# Notebook: a minibinder for a phage lysozyme

The surface to be covered lies on a lysozyme from an unclassified member of Caudoviricetes, the tailed bacteriophages; the sequence may be one domain of the protein. Two elements make up the site. One is a helical stretch from E53 to E68, largely acidic (E53, D54, E61, E68) but also offering M57, Y60 and L64 as greasy or aromatic footholds. The other is strand residues K78 to E87, with two lysines, K78 and K80, near its start and an alternation of small polar and greasy residues after them. Structures and outcomes here are all computed; nothing has been measured in a laboratory.

Target sequence: MKSGMNSEGLEVSGLDYFKQRVSDAFRIEKGSIPTARAYGSRLGELVDRNVDEDFQMSVYERILEAFEEPENDLLDGKLKTVSISTEGNKTLISVRCVFNGQDVELKGLTYE

The binder is a 67-residue minibinder with a short N-terminal strand and three helices. At the outset the model cannot place it reliably on the target, so no starting contacts can be read.

Starting design: SNTLIFDAEGQNELLEELKKIPEMRSFEAFERFIRKVFREEGVQMSESTQKRLIKSLFRRLQKRIAQ

The predicted pose of the binder on its target:
């Protein structure tokens, strides 16, 4: 079973670790780590974009790319759907996947 | 809602089926088929978004064929 450490130095494993790996891969800009240039995502490129059809497609494409990148270590999960919504002036991105035969929803704030 | 555009599971299933059809290796044939699917599903996307999605799906199909 894969395991790691959270920001507090405590061990995380299983689903909690998978969620951490997704969150980290989405947050870190692809190419920003010189020794691991494939790691991360291109979601940061969308900061301050208008939320329209092109934006929604761009978010989806970048999430697909992040899940397919072996360096992100997300291949033990299977992406199902992406949902994009707004709350006030913030854009919320929700990702549904399957991990260890379980339906999982990952929610987050991405943009203001 | 844009469930077709965000349905990775459904898209992956479609691409696995289209991988088996030699005619789908032509972008022109692929585009005609996907646009037929869009019409049948009543897709409300703009023309530019439809074209962008078709190109993205075709690139993913080519990647699966190359495996």
């Amino acid at each position: 079973m894969k395991s790691g450490m959270n920001s507090e130095g405590l061990e995380v494993s299983g689903l909690d670790y998978f969620k951490q790996r997704v969150s980290d891969a989405f947050r870190i800009e692809k190419g920003s780590i010189p020794t691991a240039r494939a790691y991360g995502s291109r979601l940061g490129e969308l900061v301050d974009r208008n939320v329209d059809e092109d934006f929604q497609m761009s978010v989806y494409e970048r999430i697909l790319e992040a899940f397919e990148e072996p360096e992100n270590d997300l291949l033990d999960g299977k992406l199902k759907t992406v949902s994009i919504s707004t709350e006030g002036n913030k854009t919320l991105i929700s990702v549904r996947c399957v991990f260890n035969g379980q339906d999982v929803e990952l929610k987050g704030l991405t943009y203001e | 809602s844009n469930t077709l555009i965000f349905d990775a599971e459904g898209q992956n299933e479609l691409l696995e089926e289209l991988k088996k059809i030699p005619e789908m290796r032509s972008f022109e044939a692929f585009e005609r088929f996907i646009r037929k699917v869009f019409r049948e599903e009543g897709v409300q996307m703009s023309e530019s978004t439809q074209k962008r999605l078709i190109k993205s799906l075709f690139r993913r199909l080519q990647k699966r064929i190359a495996q």

Step 1. Two substitutions are made together: R35Y in helix 2 and I65L in helix 3. With no dependable placement, what R35 and I65 touch is unknown. The R35Y, I65L variant is predicted to bind the target worse, and the starting sequence remains the working design. The new pose is no more reliable than the old one, so the contacts offer no reason for the drop.

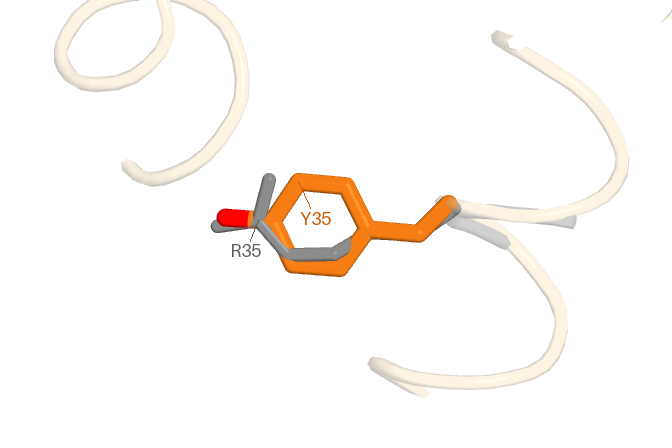
Close-up of R35Y, old side chain gray and new one orange, with the old binder laid onto the new pose; no target residue (blue) is close enough to be drawn. Dashes in these pictures mark polar contacts in a single prediction; the text follows the consensus of the predictions, so the two can differ.

Step 2. F6L in strand 1 is paired with A8G at the start of helix 1. Neither old residue has a contact that can be trusted. Effect of F6L and A8G on target engagement: a predicted reduction relative to the working design, which stays unchanged. Both new side chains are smaller than the ones they replace, and lost bulk may contribute, but without a reliable pose this is only a guess.

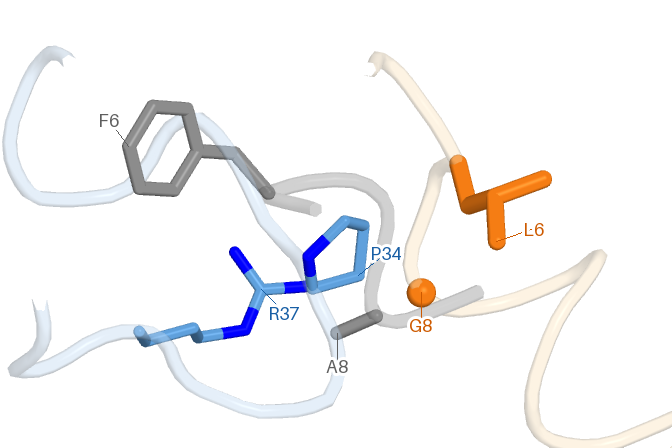
Close-up of F6L and A8G, with the old binder laid onto the new pose and target residues P34 and R37 drawn.

Step 3. D7N in strand 1 removes a negative charge, and K63R in helix 3 swaps one positive side chain for another. The contacts of D7 and K63 are still unreadable. Set against the working design, the D7N, K63R variant is predicted to be far superior in binding, and both substitutions are carried forward. The binder now has a dependable modelled pose, in which N7 rests against target T81 and R63 forms a salt bridge with target E68. Opposite charges make the R63 contact a natural one for this acidic helix, though the pair was tested together and the gain cannot be divided.

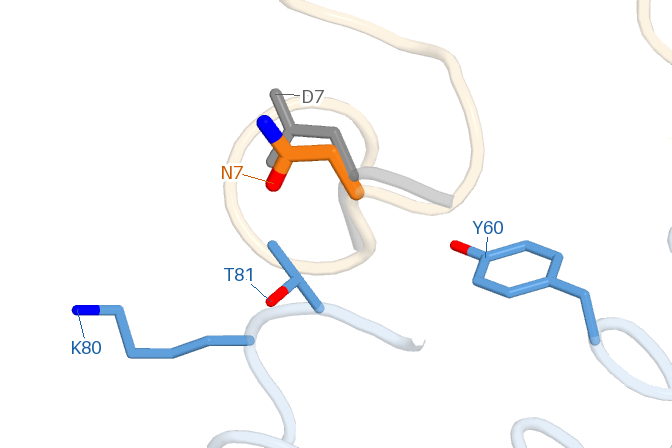
Close-up of D7N, with target residues Y60, K80 and T81 drawn.

Step 4. I5T in strand 1 comes with Q44K in a loop. In the working design neither I5 nor Q44 holds a steady contact with the target. The I5T, Q44K variant probably binds the target better, by prediction, and both changes are kept. T5 now hydrogen-bonds to target S83, while K44 still reaches nothing. Elsewhere, binder R60 settles against target L64. A likely contributor is polarity: threonine can hydrogen-bond with a serine, and isoleucine's side chain cannot.

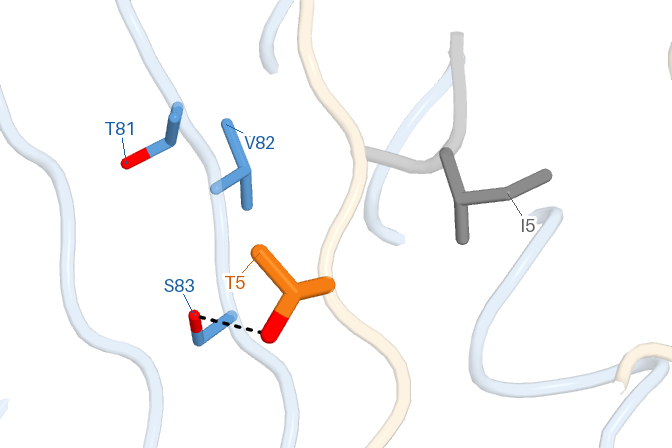
Close-up of I5T, with the old binder laid onto the new pose and target residues T81, V82 and S83 drawn.

Step 5. Three substitutions go in at once: M24F and S26N in a loop, and R35Y in helix 2, the last seen before in step 1 with a different partner. None of the three old residues steadily touches the target. Effect of the trio on target engagement: improved relative to the working design, according to the prediction, so all three are carried forward. F24, N26 and Y35 make no steady target contact either. The contacts therefore do not explain the gain, and nothing singles out one of the three.

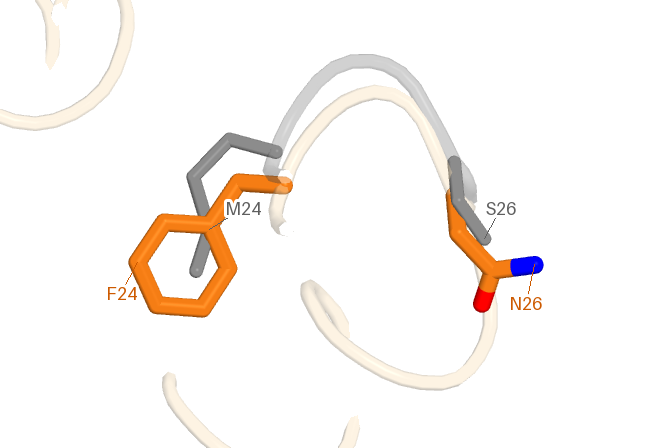
Close-up of M24F and S26N; no target residue is close enough to be drawn.

Step 6. L4N in strand 1 is combined with S56N in helix 3. L4 lies against target E53 and Q56 and shares a backbone-to-backbone hydrogen bond with I84; S56 makes only marginal contact with M57 and E61. When compared with the working design, the L4N, S56N variant is predicted to be far inferior, and neither change is kept. N4 retains the backbone bond and gains a hydrogen bond to Q56, but loses its contact with E53. N56 sits more firmly against M57, while binder E9 no longer rests on K78. These modest shifts leave the size of the drop largely unexplained.

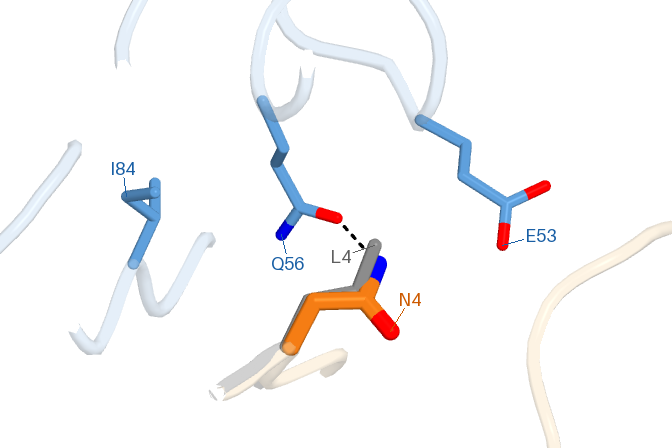
Close-up of L4N, with target residues E53, Q56 and I84 drawn.

Step 7. L4I revisits the same strand position, now alongside Q11V in helix 1. L4 has the contacts just described; Q11 hydrogen-bonds to target Y60 and lies against it. The L4I, Q11V variant is predicted to bind the target much worse, and the working design stands. The reliable pose is lost. Valine cannot replace glutamine's side-chain hydrogen bond, which may be part of the reason. Isoleucine is as greasy as leucine and the same size, so neither property would explain a fault at position 4.

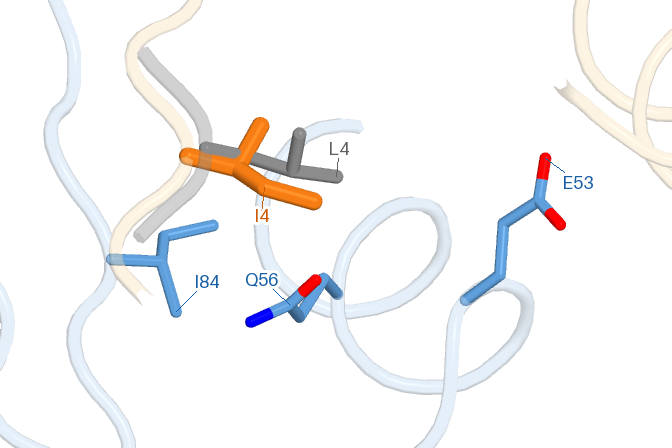
Close-up of L4I, with target residues E53, Q56 and I84 drawn.

Step 8. L4I is tried again, this time with S56P and R60N, both in helix 3. Besides the L4 contacts, this puts at stake the slight touch of S56 on M57 and E61 and the contact of R60 with L64. Effect on target engagement: a large predicted reduction relative to the working design, which is retained. Again no dependable pose survives, so the three substitutions cannot be told apart and the contacts give no specific cause.

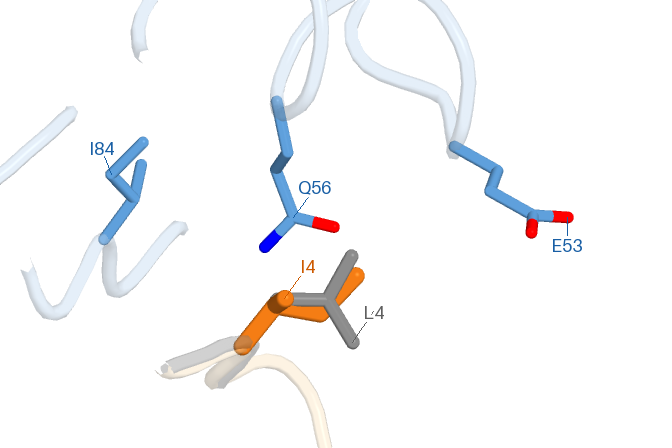
Close-up of L4I from the triple variant, with target residues E53, Q56 and I84 drawn.

Step 9. L4A in strand 1 is joined by L53D in helix 3. L4 contacts E53 and Q56 and bonds through its backbone to I84, and L53 rests on target M57. Against the working design, the L4A, L53D variant is predicted to be far inferior in its binding, and it is set aside. The placement is no longer reliable. Both substitutions strip greasy bulk from the interface, and L53D also puts a charge where a leucine met a methionine; this probably contributes, without showing which change matters more.

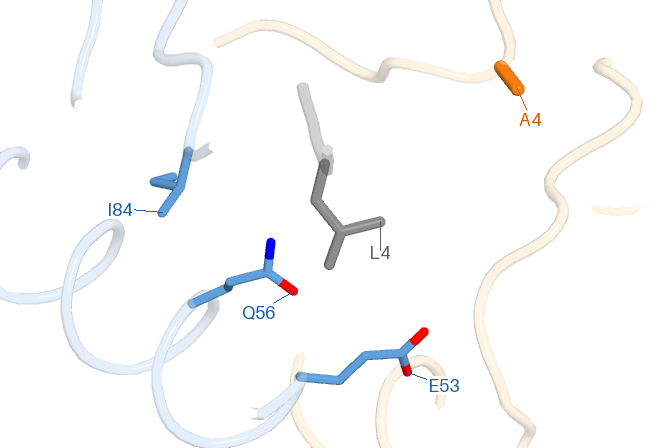
Close-up of L4A, with the variant laid onto the earlier design's pose and target residues E53, Q56 and I84 drawn.

Step 10. Q11P in helix 1 is tested with T49L and L53F in helix 3. Q11 hydrogen-bonds to Y60 and lies against it, T49 hydrogen-bonds to target E53, and L53 sits on M57. The triple variant probably binds the target far worse, as the model has it, and the working design does not change. No trustworthy pose remains. Proline and leucine side chains cannot make the hydrogen bonds that Q11 and T49 make, a plausible part of the loss; the effect of L53F is not isolated.

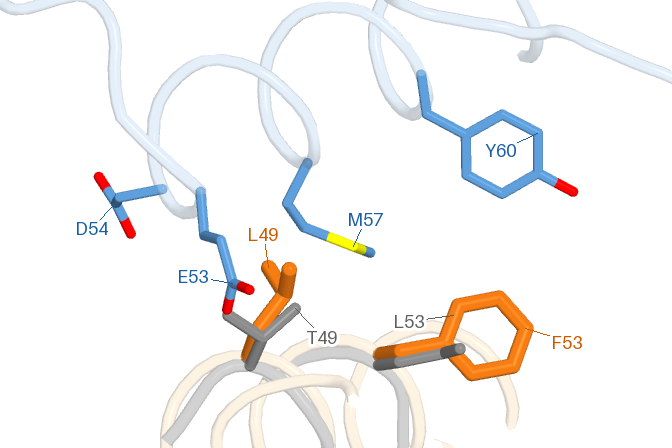
Close-up of T49L and L53F, with the variant laid onto the earlier design's pose and target residues E53, D54, M57 and Y60 drawn.

Step 11. E9K in helix 1 reverses a charge, and R63P in helix 3 removes one. E9 forms a salt bridge with target K78, touches K78 and K80, and has a backbone-to-backbone bond with K80; R63 pairs with E68. Effect of E9K and R63P on target engagement: strongly reduced relative to the working design, by prediction, so neither is adopted. The dependable pose is gone. Charge offers a likely reason: a lysine at position 9 would face target lysines, and proline cannot form the salt bridge to E68.

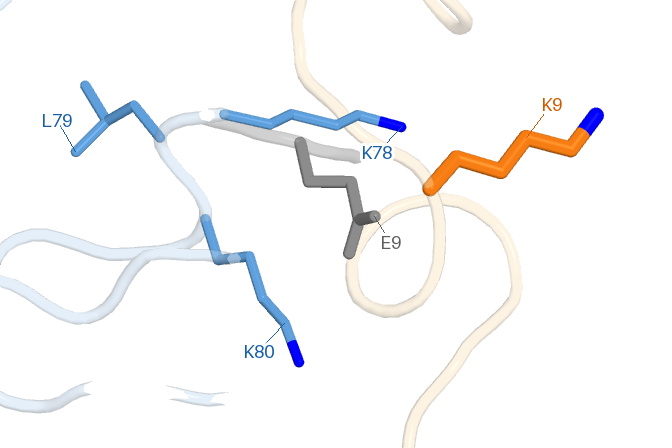
Close-up of E9K, with the variant laid onto the earlier design's pose and target residues K78, L79 and K80 drawn.

Step 12. F6V and N7D are neighbors in strand 1. F6 lies against M57, Y60 and I84 and bonds through its backbone to V82; N7 has only light contact with Y60, K80 and T81. The F6V, N7D variant is set against the working design, and its predicted binding is far inferior; both old residues stay. V6 keeps the backbone bond but touches only Y60 with its side chain. D7 still grazes K80 and T81, and L4 loses its contact with E53. Valine is smaller than phenylalanine and not aromatic, which probably accounts for the thinner contact at position 6, if not for the whole drop.

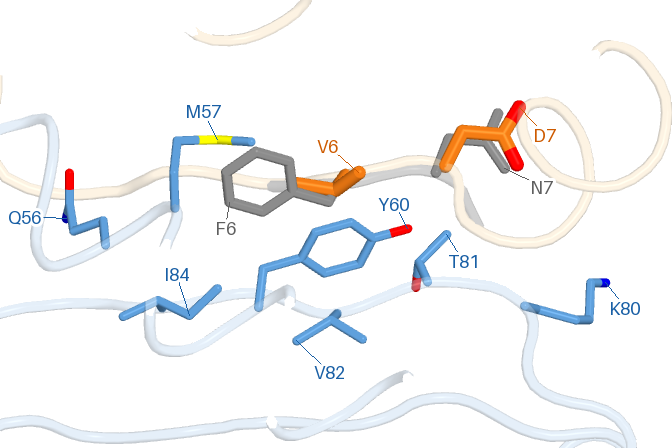
Close-up of F6V and N7D, with target residues Q56, M57, Y60, K80, T81, V82 and I84 drawn.

Step 13. R52K and L53Y change adjacent residues in helix 3. R52 is busy: salt bridges to D54 and E61, hydrogen bonds to S58 and to the backbone of D54, and contact with M57 and S58, all despite the like charge of target R62 nearby. L53 rests on M57. The R52K, L53Y variant is predicted to bind the target much worse and is not carried forward. K52 keeps only D54, Y53 still meets M57, S56 gains a hydrogen bond to E61, and L4 loses E53. Lysine carries the same charge as arginine but has fewer groups for hydrogen bonding, a likely factor in the lost contacts.

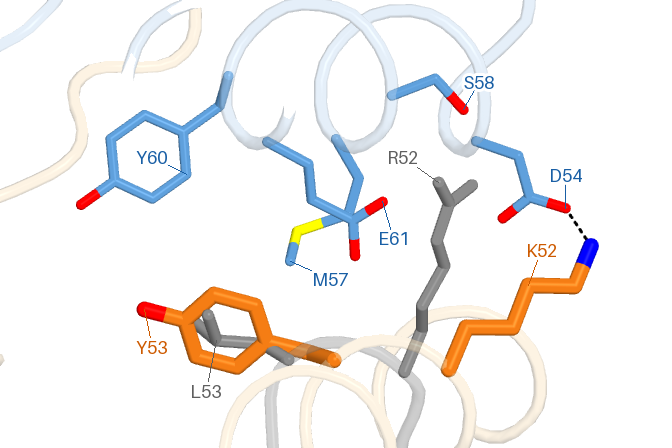
Close-up of R52K and L53Y, with target residues D54, M57, S58, Y60 and E61 drawn.

Step 14. Q11M in helix 1 is paired with S46T in a loop. Q11 has its hydrogen bond and contact with Y60; S46 hydrogen-bonds to E53 through both backbone and side chain. Effect of Q11M and S46T on target engagement: reduced, in the prediction, relative to the working design, which remains in place. M11 only grazes Y60, whereas T46 keeps both bonds to E53 and adds side-chain contact. The visible loss is thus at position 11, where methionine cannot supply glutamine's hydrogen bond.

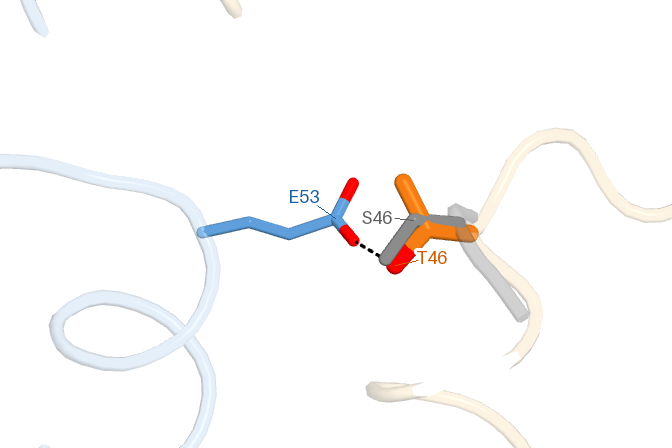
Close-up of S46T, with target residue E53 drawn.

Step 15. R60K and R63E both fall in helix 3. R60 lies against L64, and R63 holds its salt bridge with E68. Beside the working design, the R60K, R63E variant is predicted to be far inferior, and the two arginines stay. The model no longer places the binder dependably. Glutamate at position 63 would set like charges against each other at E68, a probable contributor; what R60K does by itself remains open.

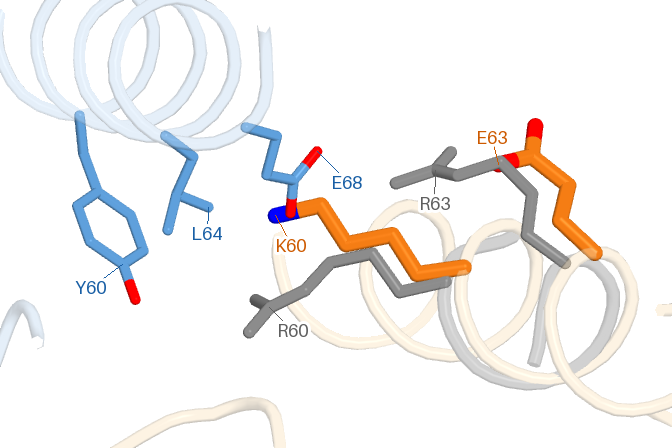
Close-up of R60K and R63E, with the variant laid onto the earlier design's pose and target residues Y60, L64 and E68 drawn.

Step 16. N2R in strand 1 is combined with A8F at the start of helix 1. N2 uses its backbone to hydrogen-bond with Q56 and T86; A8 rests on Y60 and L79 and bonds through its backbone to K80. The N2R, A8F variant probably binds the target far worse, on the model's reckoning, and is dropped. Yet F8 touches more than A8 did, adding L64, K80, T81 and V82. R2 keeps a backbone bond to T86 but not the one to Q56, while T3, L4 and E9 lose contacts with S85, E53 and K78. Phenylalanine is much larger than alanine and may disturb its surroundings, though R2 could share the blame.

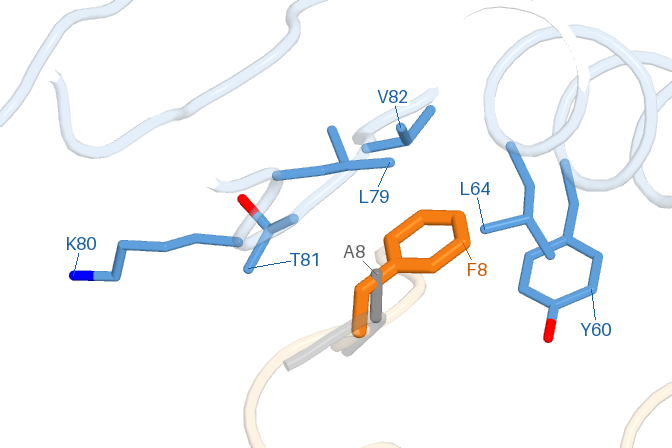
Close-up of A8F, with target residues Y60, L64, L79, K80, T81 and V82 drawn.

Step 17. F6G, Q11M and R60H alter strand 1, helix 1 and helix 3 together. F6 covers M57, Y60 and I84, Q11 bonds to Y60, and R60 lies against L64. Effect on target engagement: greatly reduced relative to the working design, as predicted, and none of the three is retained. The reliable pose disappears. Glycine has no side chain to cover the greasy and aromatic patch, a likely contributor alongside the missing Q11 hydrogen bond.

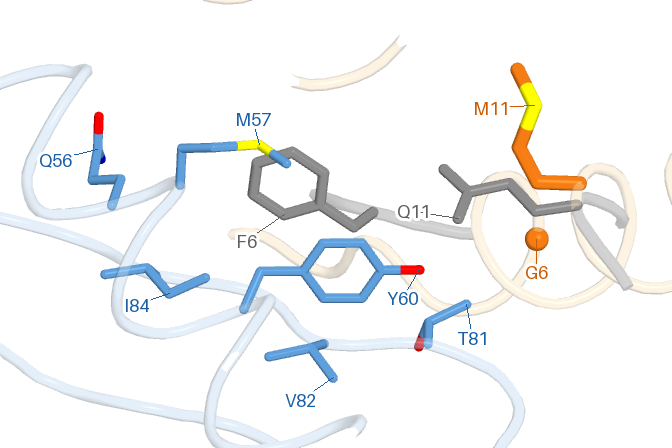
Close-up of F6G and Q11M, with the variant laid onto the earlier design's pose and target residues Q56, M57, Y60, T81, V82 and I84 drawn.

Step 18. N2E in strand 1, S46N in a loop and R60Y in helix 3 are introduced together. N2 bonds through its backbone to Q56 and T86, S46 bonds to E53, and R60 contacts L64. The triple variant is measured only in the model against the working design, and its predicted binding is far inferior, so all three old residues remain. No dependable pose is left to compare. N2E adds negative charge to a region that already holds target E53, which may hurt, but the other two changes are not separated from it.

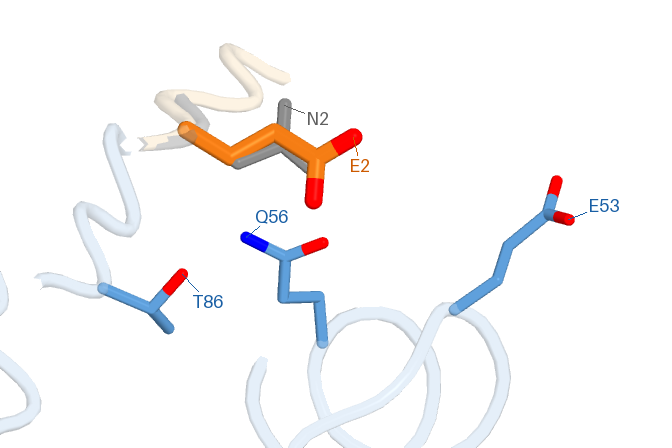
Close-up of N2E, with target residues E53, Q56 and T86 drawn.

The best design overall is the one reached at step 5. It carries I5T, D7N, M24F, S26N, R35Y, Q44K and K63R, and is predicted to bind far better than the start, with a confidently modelled interface.

Final design: SNTLTFNAEGQNELLEELKKIPEFRNFEAFERFIYKVFREEGVKMSESTQKRLIKSLFRRLQRRIAQ

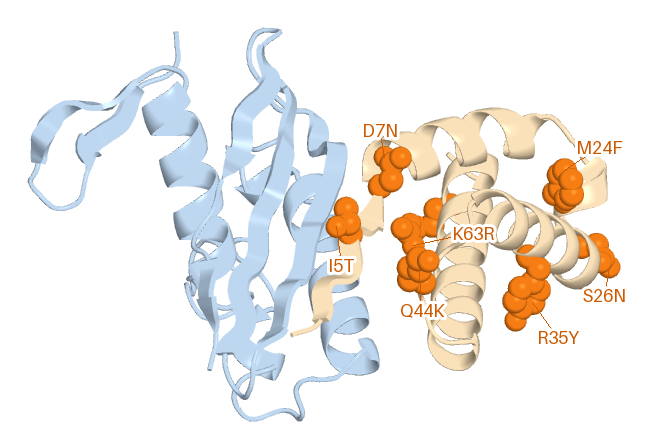
The whole final complex, target pale blue and binder pale orange, with the side chains that differ from the start shown as orange spheres.

What this target wants. The predictions favor a binder whose first strand runs along the target's strand residues, with backbone bonds from N2, L4 and F6 to T86, I84 and V82. Between these, T3 and T5 offer small polar side chains that hydrogen-bond to S85 and S83. F6 supplies aromatic bulk over M57, Y60 and I84, and the smaller leucine, valine and glycine all fared worse, each in company. L4 looks sensitive: asparagine, isoleucine and alanine all came with large predicted losses, though never alone.

At the start of helix 1, the predictions favor a small residue at position 8, an acid at position 9 to meet K78, and glutamine at position 11 to bond with Y60. Valine, proline and methionine at position 11 all lack that bond, and every variant carrying them scored lower.

Facing the acidic helix, S46 and T49 bond to E53, R52 engages D54, E61 and S58, and R63 pairs with E68. L53 gives M57 a greasy partner, and R60 leans on L64; no replacement at either position came through, but none was tested alone.

The things to avoid are a positive charge facing K78 and K80, a negative one facing E68, and the loss of bulk at F6. More contact is not a sufficient goal, as A8F shows. Nor must every useful change touch the target: M24F, S26N and R35Y came with a predicted gain that the interface does not explain.